User: The target is an ANTAR domain-containing protein from Streptomyces.

Target sequence: MASPAQTGEAERLRQENAQLHRALDSRAVIDQARGMIMALAPCSSGAAWHVLVDVSQHANVKLRDVAHAMVSAGAGQPMPPELQDHLRRAFLRRRSAR

Starting antibody Fv, numbered sequentially along each chain: VH: QVQLQESGPGLVKPSETLSLTCTVSGFSFSLYSIHWVRQAPGKGLEWLGVILHFGITDYNTPFTSRLTISVDTSKNQFSLKLSSVTAADTAVYYCARFSNINGPHWGQGTLVTVSS VL: EIVLTQSPDFQSVTPKEKVTITCRASQSVEKYLHWYQQKPDQSPKLLIKHASTLESGIPSRFSGSGSGTDFTLTINSLEAEDAATYYCQQLKDMYVTFGQGTKLEIK

Predicted starting complex, target first:
Amino acid sequence: MASPAQTGEAERLRQENAQLHRALDSRAVIDQARGMIMALAPCSSGAAWHVLVDVSQHANVKLRDVAHAMVSAGAGQPMPPELQDHLRRAFLRRRSAR
Amino acid sequence: QVQLQESGPGLVKPSETLSLTCTVSGFSFSLYSIHWVRQAPGKGLEWLGVILHFGITDYNTPFTSRLTISVDTSKNQFSLKLSSVTAADTAVYYCARFSNINGPHWGQGTLVTVSS
Amino acid sequence: EIVLTQSPDFQSVTPKEKVTITCRASQSVEKYLHWYQQKPDQSPKLLIKHASTLESGIPSRFSGSGSGTDFTLTINSLEAEDAATYYCQQLKDMYVTFGQGTKLEIK
């Protein structure tokens, strides 16, 4: 029978494990979205990152959710019109800065 | 396997509009971009512009006033229109897919001659 | 605008010789530089991607080096079939530019 201290440690470890899995999943989808932008534009890995961050900041949407919308669009799901517009504006800002 | 095929008239009269179509097949992604590149006889490769699947475009500076690139996503067809052509616009025109992840894909090219 | 300048414009070479072609970028393109071979009446064919990665199916006598602004394509033992025009291309920021080309002929 686990002691109260051992039960508390097990709960903490489960919470840490869940947080680590969520972080790994978020990084994976963000990396996929960066690769899609590198192929789409095409552009450097750094430029692809800046496009994702630009969209996230201007749309006030978490970076993971922007990346998920990109990956889903590659699988045939329509991208939400607001995010598509922010993506267009992000590309236009990059072209203007060159 | 991705394939690109240019099509259009081989002869265009001066001052008229050059109009080409690029048909894309064999792609497995719904997001992509198509570039147009031309090559005058005996000359080098000249980038004209790009269009993304969403219709976002960027044109090489000398062509911004004359060039229109568009897409019909329902047909996987891309169009190039170059207005007010002269003999200097005689070239082989390519559509191409460039990528920093995948290898490039080029169409076979189509010769357009601008002549009376 | 990123301008790519190749050297030489033209070279007549003997089979089995080593050939070096350079490409200089007006600003850093990092590693996002590619090399193409083009024979008459053909579309350009990719040889080297990302400055130094040999494309699948390309003979190992071809190699690429460099990063930033200075890049080199090398053909270590030229063969007759290597007579062609060679172009560098940059893909750093959506805006694509090509070098002016280097024509190689066999003596």

Reply: All structures and binding outcomes here are computed predictions, not assay measurements.

User: What verdict would you give VH S99→N + VL M94→L for binding the target?

Reply: Neutral; predicted binding is flat, so the starting design remains the parent sequence. VH N99 rests against target A39 as serine does and adds a hydrogen bond to its backbone. VL L94 keeps methionine's contact with target F91 and backbone bond to P42, but loses A41. VH H35 and VL V96 gain packing against target P42. Gains and losses may cancel.

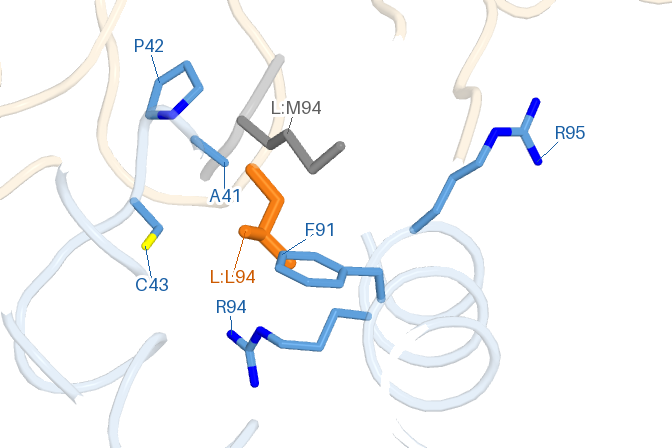
VL M94→L near target A41, P42 and F91, with the old side chain gray, the new one orange and target residues blue. Only one of the repeated predictions is pictured each time, with dashes for its possible hydrogen bonds; the discussion ignores those that don't recur across predictions.

User: Would you expect VH S30→G to destabilise the complex?

Reply: No, predicted stability stays about the same, and the edit is not kept. In CDR-H1, glycine loses serine's hydrogen bond to the backbone of target A73, while VH I56 gains contact with target F91. That bond appears dispensable.

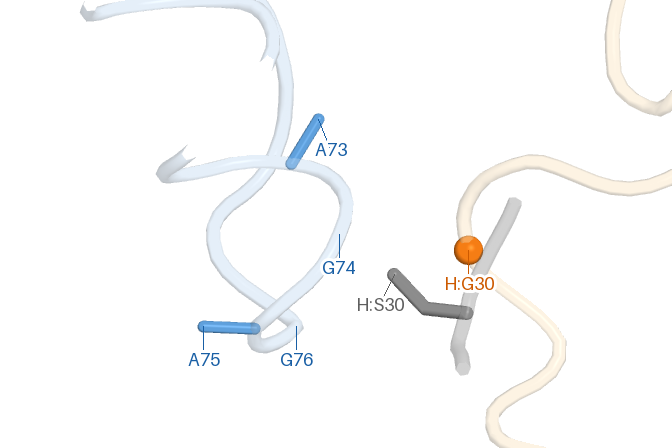
VH S30→G beside target A73 and G74.

User: If the parent sequence acquires VH F54→Y + VL D93→K, which way does binding move?

Reply: Probably nowhere; predicted binding is level and the parent sequence stands. VH Y54 preserves the ring's packing against target Q84 and L87, and adds packing and a hydrogen bond at M79. Reversing the charge at VL 93 removes a salt bridge to target R94, and VL M94 loses its backbone bond to target P42. The edits may offset each other.

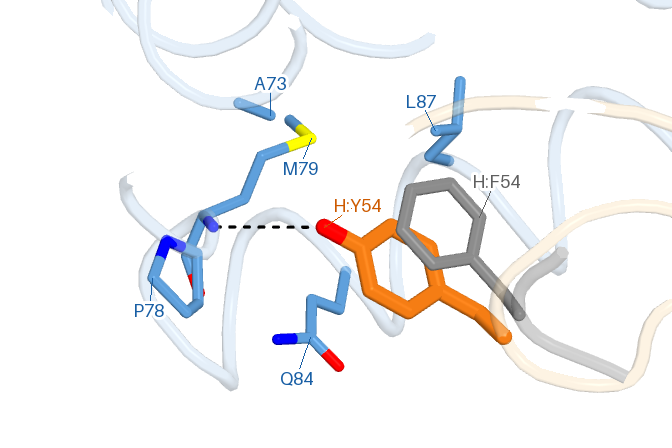
VH F54→Y with target M79, Q84 and L87.

User: Is VH I101→T + VL E30→D likely to harm binding?

Reply: No, it is predicted to be neutral, and neither edit is carried forward. In CDR-H3, the smaller threonine gives up isoleucine's packing against target M38 and A39. VL E30 only grazes target S44, and aspartate makes no lasting contact. VH T57 also loses its bond to target R95, so these losses seem tolerable.

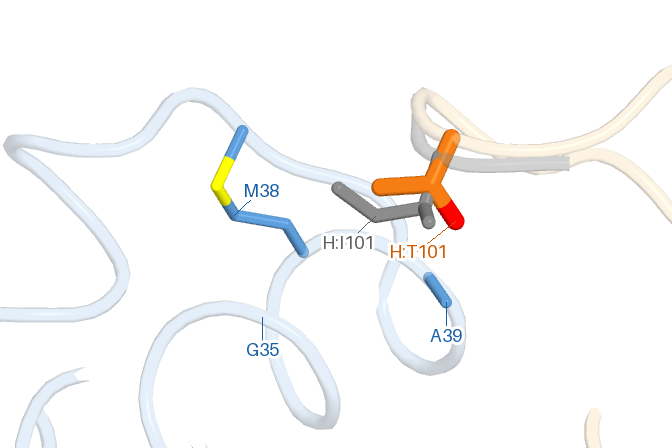
VH I101→T near target G35, M38 and A39.

User: Is VL K92→A expected to increase affinity?

Reply: No; no real change is expected, and the parent sequence stays. This CDR-L3 position bonds to target S44 backbone to backbone, which alanine does too, so the lysine side chain probably contributes little. Elsewhere, VH I56 gains target F91 and VH T57 loses its bond to target R95.

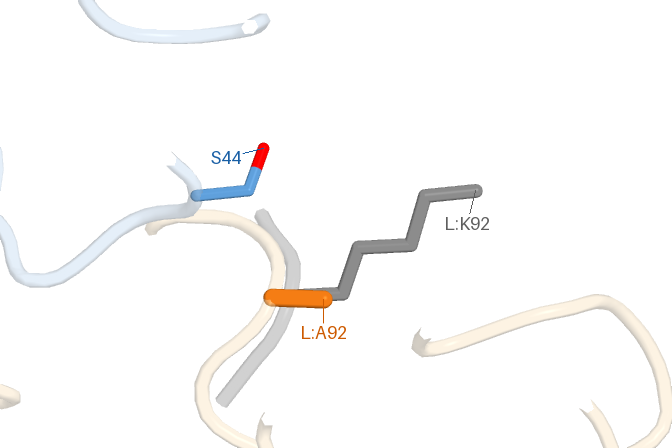
VL K92→A beside target S44.

User: Is binding impaired by VH S33→M + VL Y95→D?

Reply: Yes, severely in the prediction, and the pair is dropped. In the parent sequence, VH S33 sits against target L40 and bonds to its backbone, while VL Y95 lies against target R98. The variant has no reliable bound structure. Methionine lacks serine's hydroxyl and may be too bulky there, but either edit could be responsible.

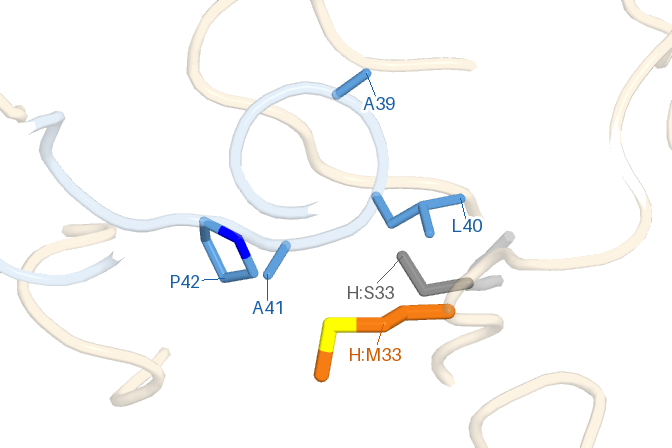
VH S33→M near target A39, L40 and A41.

User: What is your verdict on VH L31→D + VH G55→K?

Reply: Unfavourable; predicted binding falls sharply, so neither is kept. VH L31 makes hydrophobic contact with target L40, which a charged aspartate would probably suit poorly. VH G55 has no stable contact, though glycine may help CDR-H2 turn. The variant cannot be placed with confidence, leaving both explanations open.

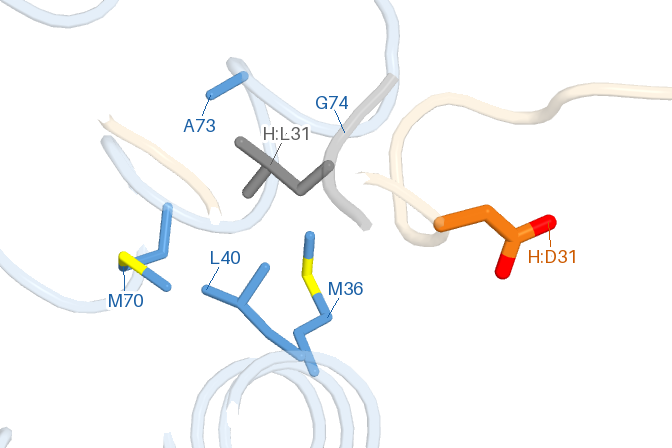
VH L31→D laid onto the earlier design's pose, near target M36, L40 and A73.

User: Would VH F54→S + VH T57→Q destabilise the complex?

Reply: Yes, it is predicted to be greatly destabilised, and the parent sequence stands. No dependable pose emerges. Serine removes the ring that lies against Q84 and L87 on a target helix. VH T57 bonds to target R95 through its backbone, which glutamine could also supply, so the lost ring is the likelier cause, though it is not isolated.

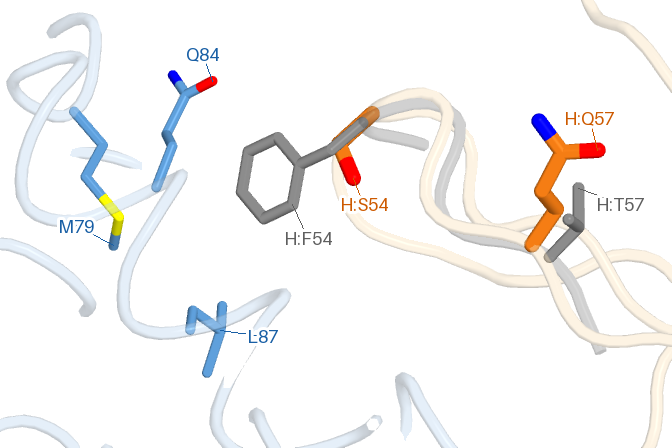
VH F54→S + VH T57→Q, with target M79, Q84 and L87.

User: Suppose the parent sequence acquires VL D93→A + VL Y95→E. Where does binding go?

Reply: Upward, by prediction, and this design becomes the parent sequence. VL A93 gives up the salt bridge to target R94, while VL E95 keeps tyrosine's packing against target R98 and adds a salt bridge to it. VH H35 gains target P42, and VL K92 trades its backbone bond with target S44 for packing. CDR-L3 may fit better overall, but neither edit earns the credit alone.

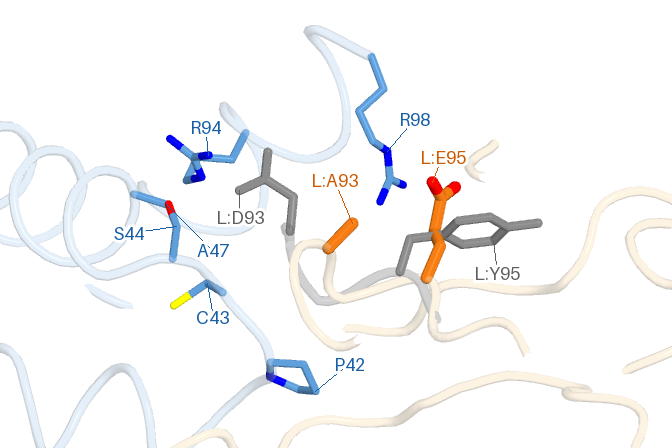
VL D93→A + VL Y95→E with target P42, R94 and R98.

User: Is VH I101→Q + VL Y32→N likely to be harmful?

Reply: Yes, it is predicted to be very harmful, and is discarded. In the parent sequence, VH I101 touches target G35, M38 and A39, while VL Y32 covers target M38 and S44 and bonds to the S45 backbone. The variant's placement is uncertain. Since threonine is tolerated at VH 101, losing the tyrosine may matter more, or two polar replacements around target M38 may be too much.

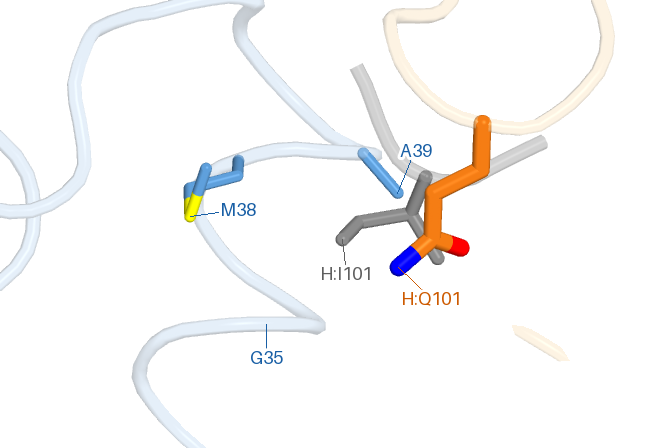
VH I101→Q near target G35, M38 and A39.

User: Should VH F29→H + VL A93→P increase affinity?

Reply: No; a large decrease is expected, and both are left behind. VH F29 packs against target M36 and G74, whereas VL A93 just brushes target P42. Histidine may weaken the hydrophobic packing, or proline may distort CDR-L3; without a trustworthy pose, the cause is unresolved.

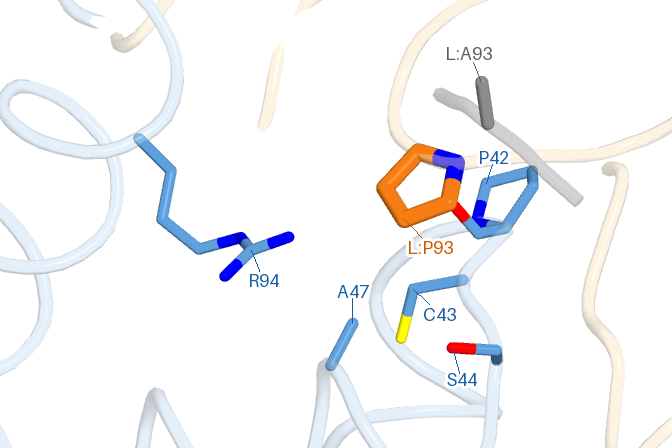
VL A93→P laid onto the earlier design's pose, near target P42, C43 and S44.

User: Is binding impaired by VH S99→N alone?

Reply: Not at all; predicted binding is enhanced, and the edit joins the parent sequence. Asparagine retains the contact with target A39, and its longer, amide-bearing side chain reaches that residue's backbone with a hydrogen bond, the probable source of the gain. In the earlier pairing, VL M94→L or the different CDR-L3 background may mask this benefit.

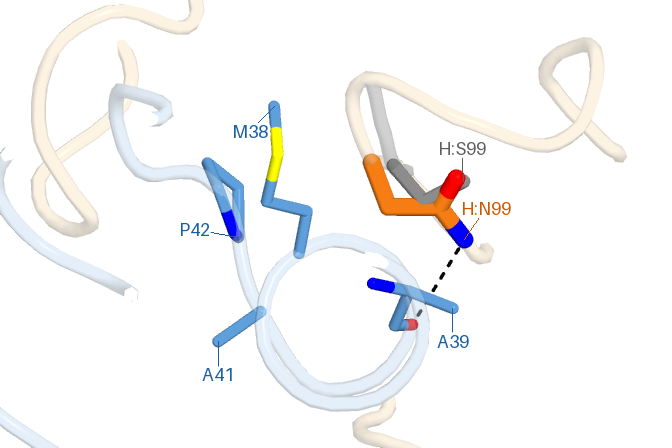
VH S99→N with target M38, A39 and P42.

User: How would you judge VL M94→I?

Reply: Unfavourable; predicted binding drops steeply, so methionine stays. Isoleucine keeps both the packing against target A41 and the backbone bond to P42, so local contacts do not explain the result. Further away, VH S33 loses a backbone bond to target L40, VH F54 loses target R88 and VH I56 loses target L92, despite new contacts at target P42, C43 and R95. Branching close to the backbone may shift how the antibody sits.

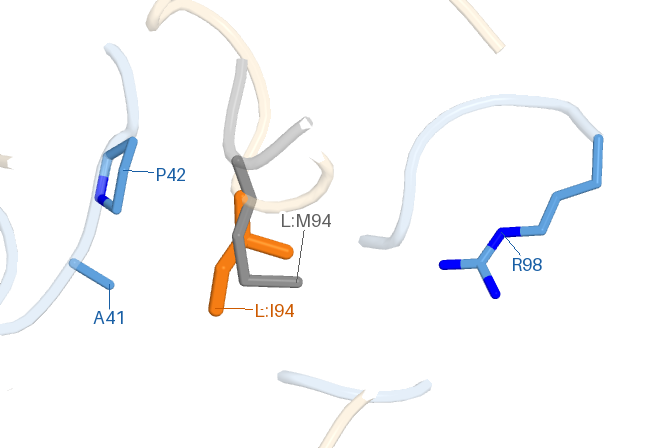
VL M94→I with target A41, P42 and R98.

User: Would you expect VH Y32→R to destabilise the complex?

Reply: Yes, the modelled complex is less stable, and the edit is not kept. Tyrosine only skims target L40, and arginine finds no steady partner. VH S33 loses its backbone bond to target L40 and VH D58 its salt bridge to target R98, although VL gains contacts at target C43 and R95. The ring may serve mainly to support CDR-H1.

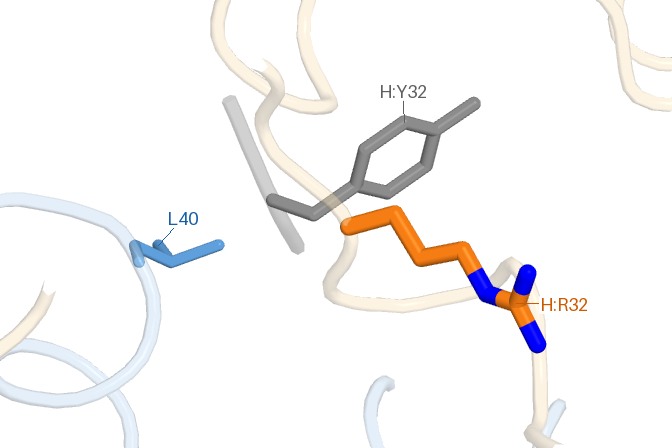
VH Y32→R beside target L40.

User: If the parent sequence takes VH N99→V, which way does binding move?

Reply: Far downward in the prediction, so asparagine stays. Valine's side chain cannot reproduce the hydrogen bond to target A39, and no reliable pose is found. Serine also lacks that bond yet supports a bound structure, so valine's branched, nonpolar shape is probably a further problem.

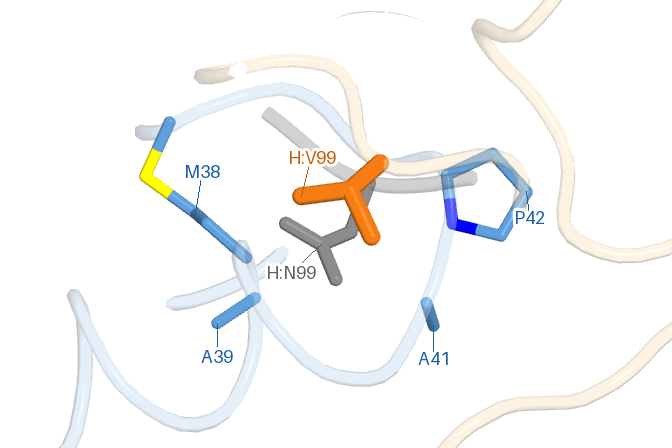
VH N99→V near target M38, A39 and P42.

User: Is VH F54→W + VH F98→W likely to harm binding?

Reply: Yes, serious harm is predicted, and the parent sequence is unchanged. VH F54 nestles among target L40, L87, R88 and F91, while VH F98 lies at the fringe of target A41 and P42. Tryptophan may overcrowd either site, but the variant's structure is too uncertain to say which.

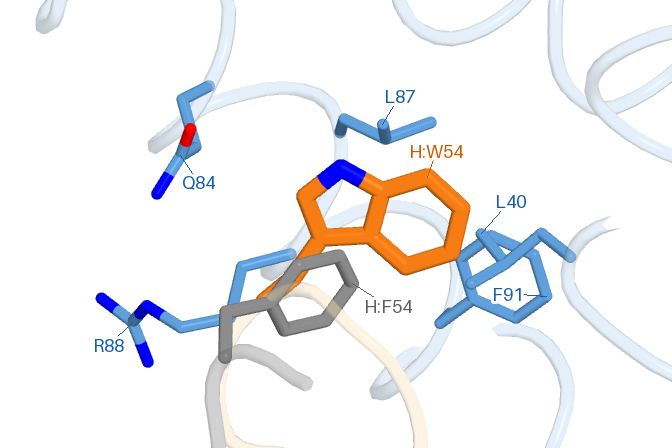
VH F54→W laid onto the earlier design's pose, among target L40, L87, R88 and F91.

User: Is VH L52→M + VL E95→P expected to increase affinity?

Reply: Yes, an increase is expected, and both edits enter the parent sequence. Flexible VH M52 keeps leucine's contacts with target L40 and F91 and also reaches A41. VL E95 by now only grazes target R98, whereas proline packs against it, suggesting that charge is not essential here. Packing is also gained at target M38, G74 and F91, while VH S33 loses a backbone bond to target L40, VH F54 leaves that residue and VL M94 leaves target A41. The two edits' contributions cannot be separated.

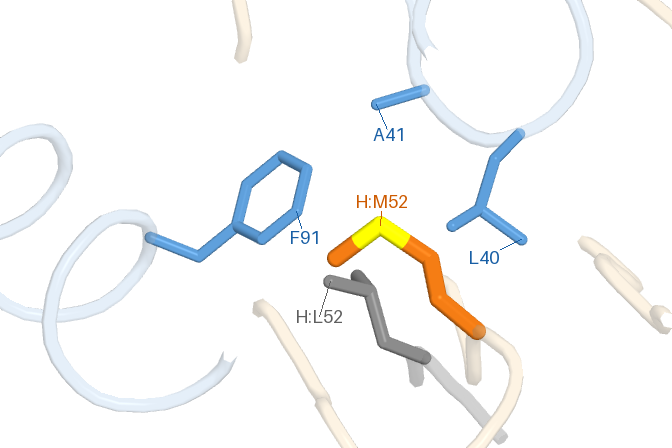
VH L52→M with target L40, A41 and F91.

User: Which design is best overall?

Reply: The one carrying VH L52→M + VH S99→N + VL D93→A + VL Y95→P. It is predicted to bind far better than the start, with a confidently modelled interface.

Its sequence: VH: QVQLQESGPGLVKPSETLSLTCTVSGFSFSLYSIHWVRQAPGKGLEWLGVIMHFGITDYNTPFTSRLTISVDTSKNQFSLKLSSVTAADTAVYYCARFNNINGPHWGQGTLVTVSS VL: EIVLTQSPDFQSVTPKEKVTITCRASQSVEKYLHWYQQKPDQSPKLLIKHASTLESGIPSRFSGSGSGTDFTLTINSLEAEDAATYYCQQLKAMPVTFGQGTKLEIK

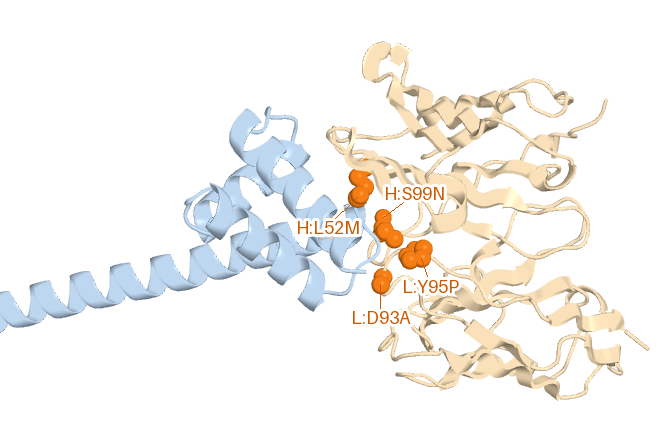
The whole final complex, with the target pale blue, the binder pale orange and side chains that differ from the start as orange spheres.

User: What does this target want from a binder?

Reply: The predictions favour hydrogen bonds to the target backbone from A39 to S45. Compact polar residues at VH S33, N99 and N100 supply them, along with aromatic VL Y32. Asparagine at VH 99 is the only improvement shown by a single edit.

They also favour hydrophobic packing: VH M52, F54 and I56 against target L40 and the helix from Q84 to F91, and VL L91, M94 and V96 around target P42. Target R95 and R98 are met by acidic VH D58, with VL P95 resting against the latter arginine. VH 54 accepts phenylalanine or tyrosine, and VH 30 and VL 92 tolerate smaller residues.

The predictions argue against valine at VH 99, isoleucine at VL 94 and arginine at VH 32. With less certainty, because the edits come in pairs, they discourage extra bulk at VH 33, serine or tryptophan at VH 54, and more polar replacements for VH F29, VH L31 and VL Y32.